The target is a Fis family transcriptional regulator from Burkholderia, possibly just one domain of the protein. Its sequence is: MKRRHPLTKAHLLPLPAALVRQQQLRHHVALSMLLDQRAGPTQLAILLNVVEITYLLTSSAEVETVSLARFRQAEMALEACFGQLGEGSVTREFAQREAIEQILAVHDEQLLSVPSHRYLEAQERAKQLADARRSVIPDRS

The binder is a helical minibinder of 70 residues, which starts as: SPFDRLFDFLEDFAETAPDGARKRIRRMLREIRREAPHDPRRAFELLEEFLDPILEIYEEGEEEEERRRQ

A model of the two together, with the target as the first chain:
């Protein structure tokens, strides 16, 4: 859903449950592939996007559930995997398993509870910074 | 196994599926589960092959239920 309309009552509600479950499935399949050293560019892109969206939604919340350092560690580790793609997938054990697992768990809850307009805004923000080749996570160039 | 946590999630996902889609999704997951202890590479190949079909079956079931409620 693109942000092309004024905010509506539906935009104040979380995403539809079926959509949330579909997104969670894609995220967890990608993570399992990464942890079994089978992730390719598609899975890495999915996971990097999740890390960045989770950061944006966490940074706007009243309670910090994942430290800035963990977001940076996960992002850096995923970016390093792009440089390691051999025969179409990563071949080394992922170095930041605990960080990425924590981030996906937090994101699962965000998908269930965050108003849909905030989720869509975070997606648009991450896309804008990616197009400018910048990270959403501070203290990185 | 490398699939333990993933299969817990996949079973929860299947449980939430519409009635018309649940059995089809569970059948596909069962094929993956059967391979996981013996051939994890094959299990991931099946998962990659089945992911989009599973999501399509789920979405079709949701659309059908929505039509019945309206």
């Amino acid at each position: 859903m693109k942000r092309r309309h004024p905010l509506t009552k539906a935009h104040l509600l979380p995403l539809p449950a079926a959509l949330v479950r579909q997104q969670q499935l894609r995220h967890h399949v990608a993570l399992s592939m990464l942890l079994d050293q089978r992730a390719g560019p598609t899975q890495l892109a999915i996971l990097l996007n999740v890390v960045e969206i989770t950061y944006l939604l966490t940074s706007s919340a009243e309670v910090e559930t994942v430290s800035l350092a963990r977001f940076r560690q996960a992002e850096m580790a995923l970016e390093a995997c792009f440089g390691q793609l051999g025969e179409g997938s990563v071949t080394r054990e992922f170095a930041q398993r605990e960080a990425i697992e924590q981030i996906l768990a937090v994101h699962d809850e965000q998908l269930l509870s965050v108003p849909s307009h905030r989720y869509l805004e975070a997606q648009e923000r991450a896309k804008q910074l990616a197009d400018a080749r910048r990270s959403v996570i501070p203290d990185r160039s | 196994s490398p699939f333990d946590r993933l299969f817990d999630f996949l079973e929860d996902f299947a449980e939430t599926a519409p009635d018309g889609a649940r059995k089809r999704i569970r059948r596909m997951l069962r094929e993956i589960r059967r391979e996981a202890p013996h051939d994890p590479r094959r299990a991931f190949e099946l998962l990659e092959e089945f992911l989009d079909p599973i999501l399509e079956i789920y979405e079709e079931g949701e659309e059908e239920e929505e039509r019945r409620r309206q």

The site lies mainly along one target helix, where L25, V29 and M33 form a hydrophobic strip bordered by polar residues such as R21, Q22, R26 and H28, with R38 in the loop beyond. The binder lays its first and third helices against this strip. All structures and binding outcomes here are computed predictions, with nothing measured in the laboratory.

Every mutation is in the binder. Each mutant is made from, and compared with, the baseline: the best design so far.

Problem: F9, in the binder's first helix, rests against target Q24, L25 and H28. After F9S, how does predicted binding compare with the baseline?

Solution: It is worse. The mutant has no reliable pose on the target. Serine is small and polar, and probably leaves the hydrophobic surface around target L25 poorly covered.

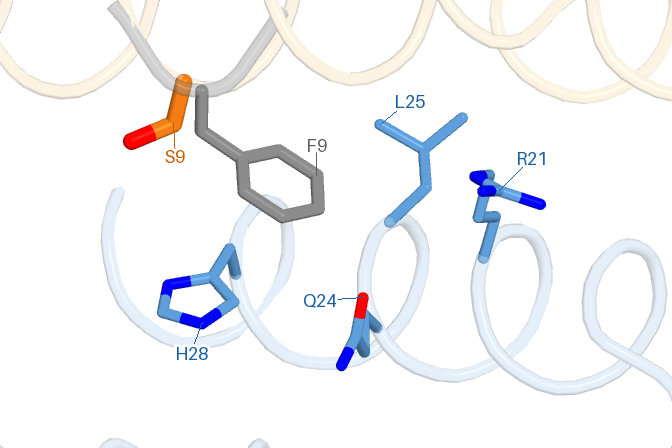
F9S laid onto the baseline pose near target R21, Q24, L25 and H28, with the old side chain gray, the new one orange and target residues blue. Only one of the repeated predictions is pictured each time, with dashes for its possible hydrogen bonds; the description keeps to bonds found in a majority of the models.

Problem: Binder F13, one turn along, lies against target R21 and L25. Would F13W tighten or loosen the modelled grip?

Solution: Neither, likely, so the baseline stays. Tryptophan keeps both contacts and hydrogen-bonds to the backbone of target R21, which binder Y58 now touches too. Either aromatic ring seems to serve, and the extra bond brings no clear gain.

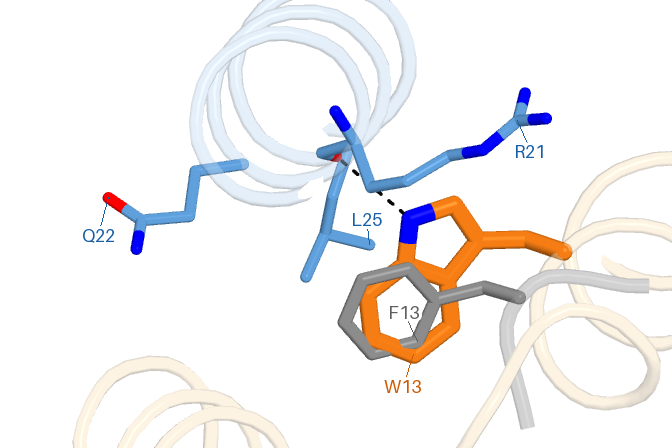
F13W beside target R21, Q22 and L25.

Problem: Binder L6 touches target V29 and S32. In the third helix, L51 touches target L25 and V29, while E45 has no steady partner. Is L6H+E45W+L51W predicted to bind less well than the baseline?

Solution: Yes, less well, and its placement is uncertain. A polar histidine or a bulky tryptophan could disturb the packing around target V29, but no single mutation can be blamed.

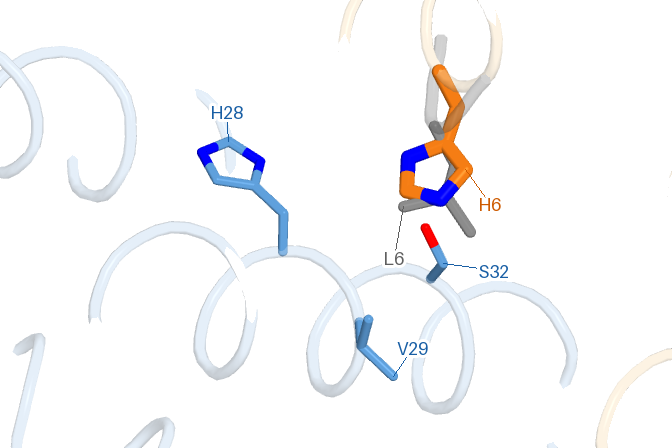
L6H laid onto the baseline pose, with target H28, V29 and S32.

Problem: Binder E45 sits in the third helix without a lasting target contact. What does E45P alone do to predicted affinity?

Solution: It lowers it, and no dependable pose emerges. Proline cannot donate a backbone hydrogen bond, so it may distort the helix right beside binder F44, which does touch the target.

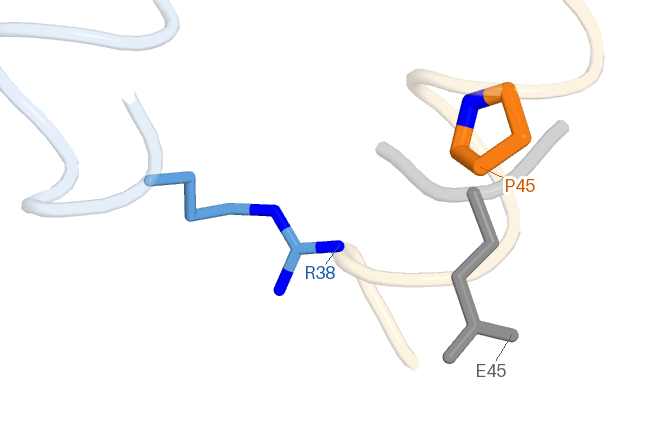
E45P with target R38.

Problem: Binder F9 still meets target Q24, L25 and H28. How does F9L compare with the baseline in predicted binding?

Solution: It is far better, and becomes the baseline. Leucine keeps target L25 and H28. Binder F13 and Y58 now reach target Q22, and Y58 hydrogen-bonds to target R21, although some contacts go, including the salt bridge from binder R5 to target E101. A smaller side chain that is still hydrophobic may let the helices settle more snugly.

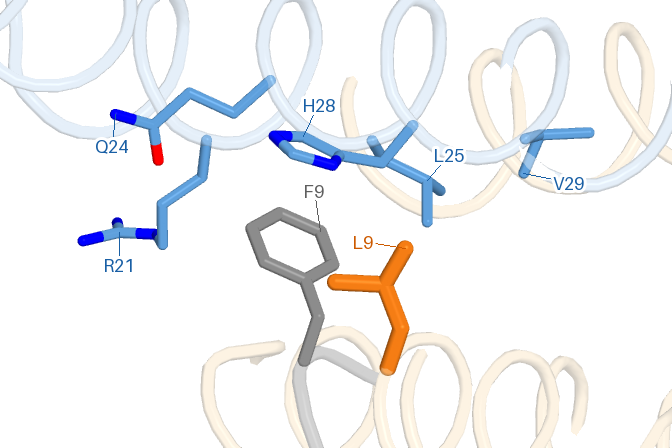
F9L among target R21, Q24, L25, H28 and V29.

Problem: Binder Y58, in the third helix, leans on target A18 and Q22 and hydrogen-bonds to target R21. Would Y58I tighten or loosen the predicted grip?

Solution: It would loosen it greatly, leaving no trustworthy pose. Isoleucine has neither tyrosine's broad ring nor its hydroxyl, and probably cannot span this partly polar patch.

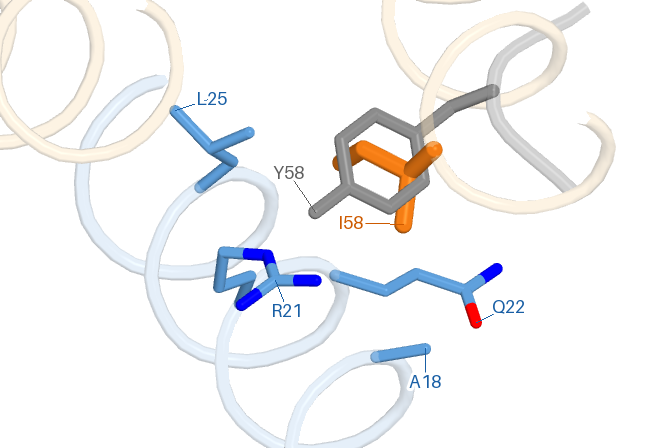
Y58I near target A18, R21, Q22 and L25.

Problem: Binder L55, a turn earlier, contacts target Q22. Is L55V expected to bind less well than the baseline?

Solution: Yes, far less well, and the model cannot place it with confidence. Valine branches right next to the backbone, which suits helices poorly and may put bulk in an awkward spot.

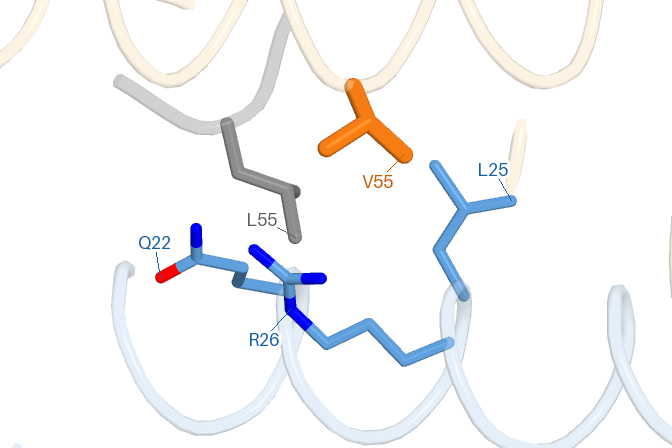
L55V with target Q22, L25 and R26.

Problem: Binder P40, at the start of the third helix, only grazes target R38. What does P40W do to computed affinity?

Solution: It lowers it sharply. Tryptophan finds no steady partner. Binder R5 and L6 pick up target H28, R5 pairs with target D108, and binder P2 loses target D36. These shifts do not explain so large a drop; perhaps proline helps set the start of the helix.

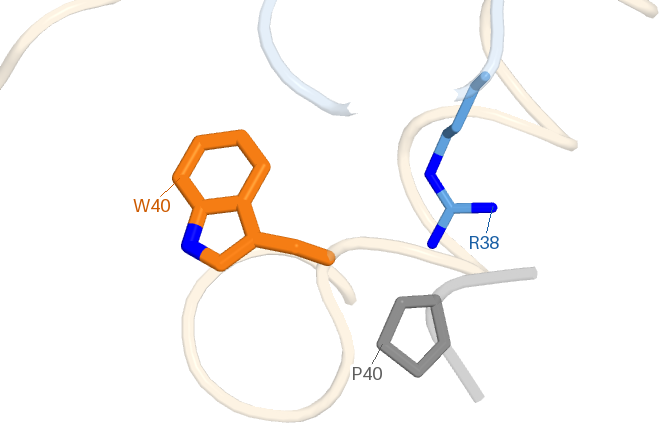
P40W beside target R38.

Problem: Binder L55 lies against target Q22. Following L55F, how does modelled binding compare with the baseline?

Solution: It is worse. The ring reaches target Q22, L25 and R26, and binder E59 hydrogen-bonds to Q22. However, binder Y58 loses target Q22 and binder E62 loses target A18. The added bulk may prop this end of the helix away from the target.

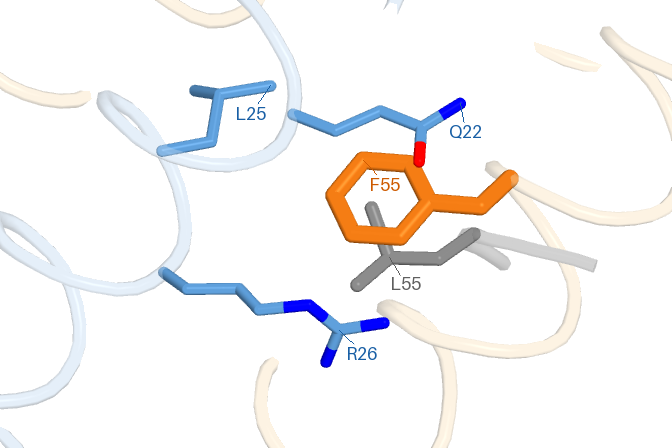
L55F with target Q22, L25 and R26.

Problem: Binder F13 covers target R21, Q22 and L25. Binder R41 sits near the like-charged target R38, and binder E59 just brushes target Q22. Would F13L+R41Q+E59F tighten or loosen the predicted grip?

Solution: It would loosen it greatly, with no convincing pose. Losing the ring at position 13 is a plausible cause, but this mutant cannot separate the mutations.

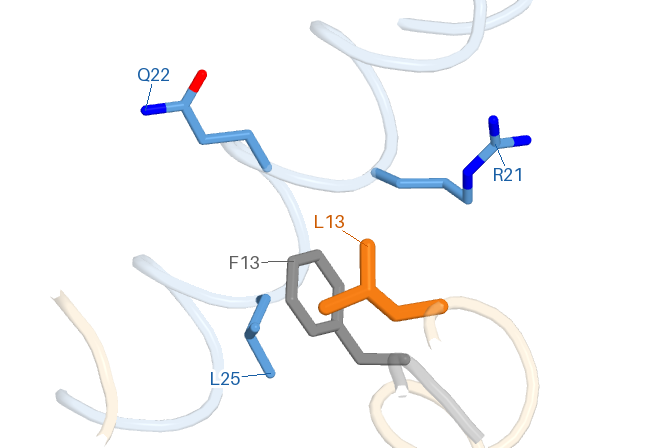
F13L near target R21, Q22 and L25.

Problem: Binder R41, early in the third helix, holds its positive charge close to target R38. Is R41E predicted to bind less well than the baseline?

Solution: No, it is predicted to bind better, and becomes the baseline. Glutamate forms a salt bridge with target R38, and binder E48 gains a hydrogen bond to target Q43. Turning repulsion into attraction is the likely reason.

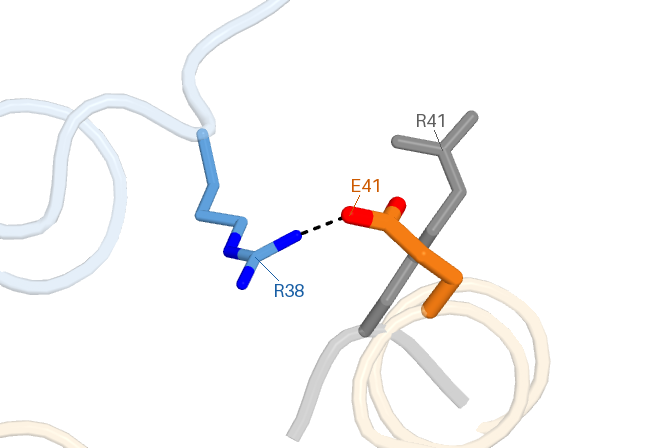
R41E beside target R38.

Problem: Binder F13 still rests on target R21, Q22 and L25. What does F13L by itself do to predicted affinity?

Solution: It lowers it greatly, and the pose becomes unreliable. This mutation could therefore account for the drop with F13L+R41Q+E59F. Since tryptophan is tolerated, the position seems to need a broad aromatic face against target L25 and the long side chain of target R21.

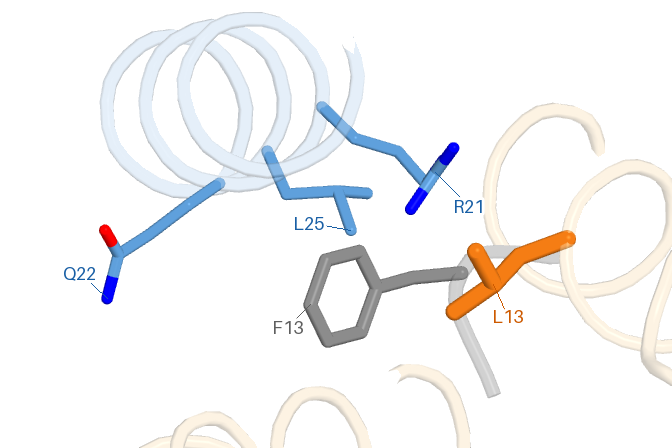
F13L alone, with target R21, Q22 and L25.

Problem: Binder F44 nestles against target M33 and R38 at the other end of the strip. How does F44Q compare with the baseline in computed binding?

Solution: It is far worse, with no settled placement. Flexible, polar glutamine is probably a poor substitute for a flat ring between a methionine and an arginine.

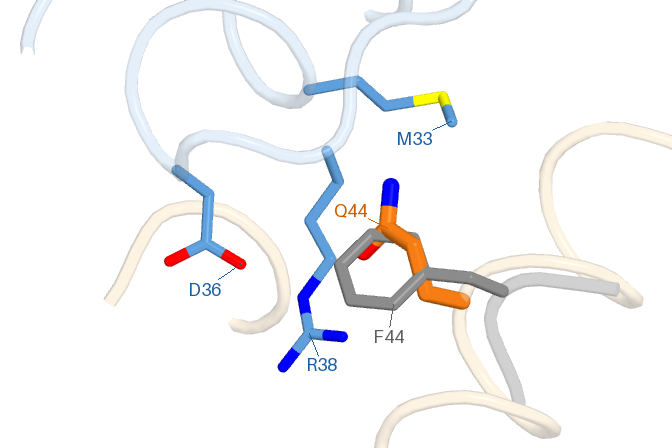
F44Q laid onto the baseline pose, with target M33, D36 and R38.

Problem: Binder Y58 touches target A18 and Q22 and hydrogen-bonds to target R21. Would Y58T tighten or loosen the modelled grip?

Solution: It would loosen it greatly, and no credible pose is found. Threonine offers a hydroxyl, but on a side chain probably too short to stand in for tyrosine.

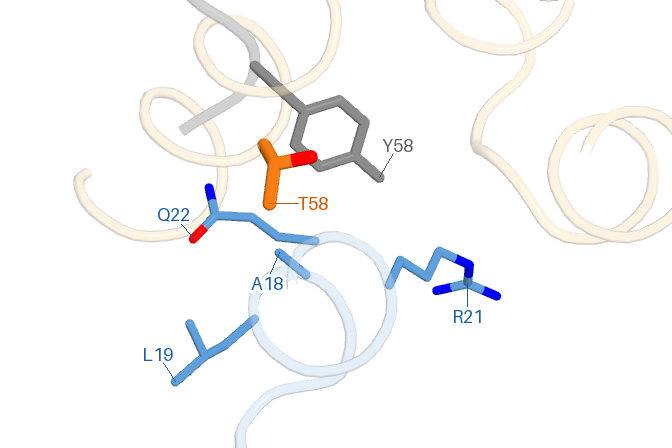
Y58T near target A18, L19, R21 and Q22.

Problem: In this baseline, binder L9 rests on target H28. Is L9W expected to bind less well?

Solution: Yes, less well. Tryptophan keeps target H28, and binder Y58 gains packing against target R21, so the contacts do not explain the loss. Alongside the serine and phenylalanine results, it suggests that this spot suits a medium-sized hydrophobic side chain.

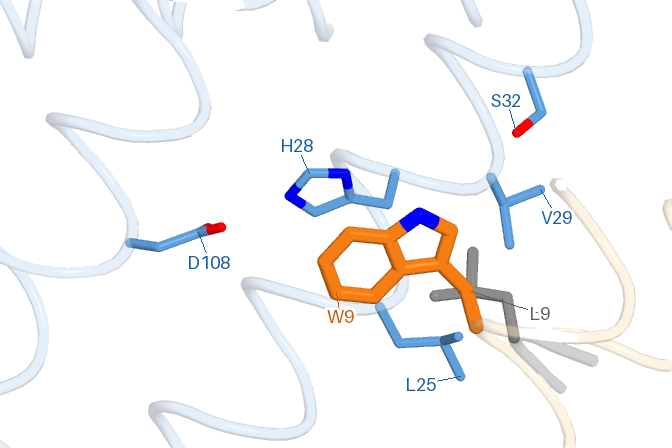
L9W among target L25, H28, V29, S32 and D108.

Problem: Binder L6 touches target V29, binder L55 touches target Q22 and R26, and binder E65 has no steady partner. What does L6I+L55A+E65Q do to predicted affinity?

Solution: It raises it, and this mutant becomes the baseline. The pose shifts: I6 meets target H28, V29 and S32, A55 meets target A18 and Q22, and Q65 stays free. Binder P2, R5 and L9 gain contacts with target S32, E101 and Q24 respectively, while binder L10, F13 and T16 give up some packing. Alanine, small and helix-friendly, may allow a closer approach, but the credit belongs to the set.

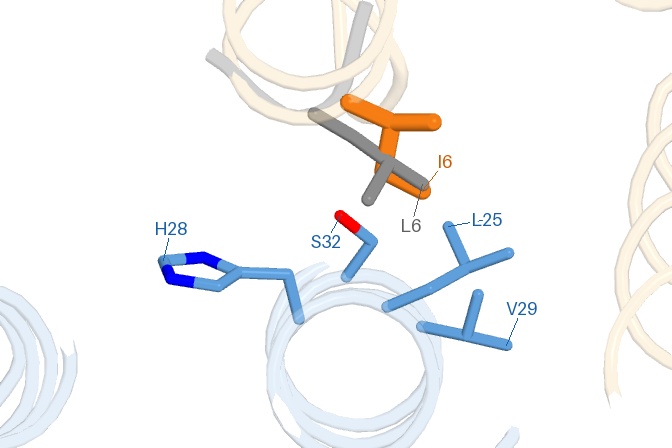
L6I with the old binder laid onto the new pose, near target L25, H28, V29 and S32.

Problem: Binder Y58 now lies across target A17, A18 and R21. How does Y58I compare with this baseline in predicted binding?

Solution: It is far worse. The pose moves, and isoleucine lands against target Y119 and Q123. Binder F13 loses target L25, binder T16 loses its hydrogen bond to target R21, and binder R5 trades target E101 for D108. The tyrosine seems to help hold the whole binder in register.

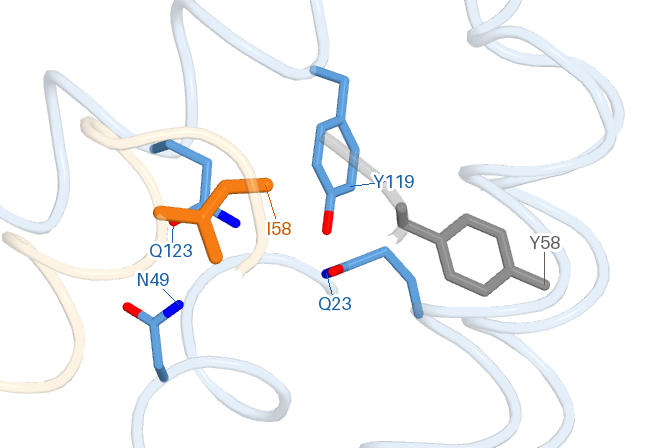
Y58I with the old binder laid onto the new pose, near target Q23, N49, Y119 and Q123.

Problem: Binder Y58 remains against target A17, A18 and R21. Would Y58D tighten or loosen the computed grip?

Solution: It would loosen it. The pose shifts, and aspartate hydrogen-bonds to target Q23 and Y119 instead of pairing with target R21. Binder F13 again loses target L25, and binder P2 loses target D36. The new polar bonds may explain why the drop is milder than with isoleucine, but they apparently cannot replace the ring.

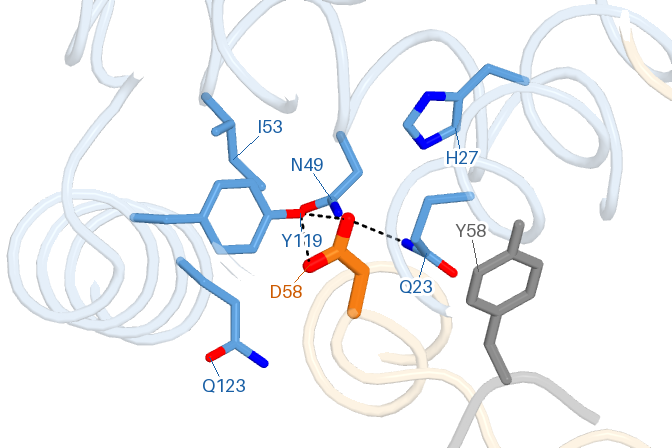
Y58D with the old binder laid onto the new pose, near target Q23, H27, N49, I53, Y119 and Q123.

Problem: Binder F44 contacts target S32, M33, D36 and R38. Is F44M predicted to bind less well than the baseline?

Solution: Yes, far less well, with no firm pose. Methionine is hydrophobic, yet like glutamine it falls well short, suggesting that the ring's flat, rigid shape matters.

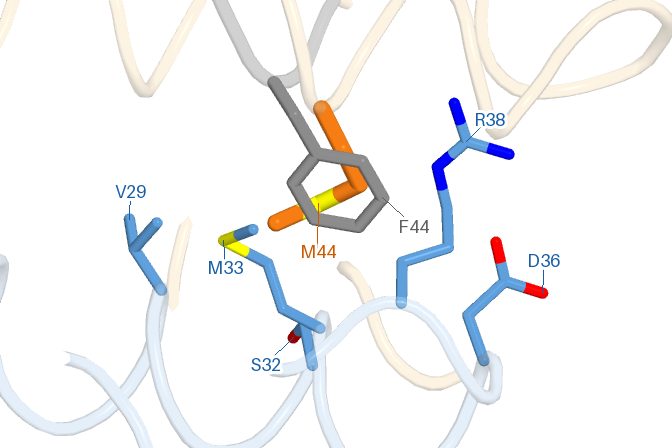
F44M among target V29, S32, M33, D36 and R38.

The best design overall carries L6I+F9L+R41E+L55A+E65Q. It has a confidently modelled interface and is predicted to bind far better than the start. Its sequence is: SPFDRIFDLLEDFAETAPDGARKRIRRMLREIRREAPHDPERAFELLEEFLDPIAEIYEEGEEEQERRRQ

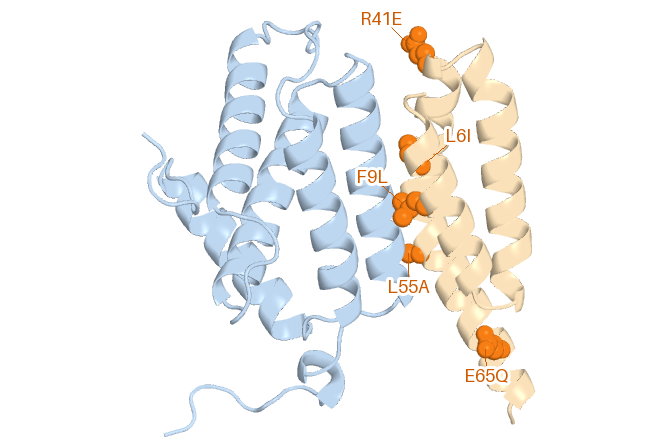
The final complex, with the target pale blue, the binder pale orange and side chains that differ from the start as orange spheres.

For this target, the predictions favor aliphatic side chains over the central strip and aromatic ones toward its ends. In the middle, binder I6, L9, L47 and L51 cover target L25, H28 and V29, with leucine the best residue tried at position 9. At one end, binder F13 (or tryptophan) lies over target R21 and L25, and binder Y58 against target A17, A18 and R21. At the other, binder F44 sits against target M33 and R38.

Around the rim, the predictions favor glutamate over arginine at binder position 41, although its salt bridge to target R38 is not seen in the final pose. That pose does pair binder D12 with target R21 and binder R5 with target E101. Alanine fits at position 55, though it is tested only alongside other mutations.

The predictions argue against non-aromatic residues at binder positions 13, 44 and 58, serine or tryptophan at 9, valine or phenylalanine at 55, proline at 45 and tryptophan in place of P40.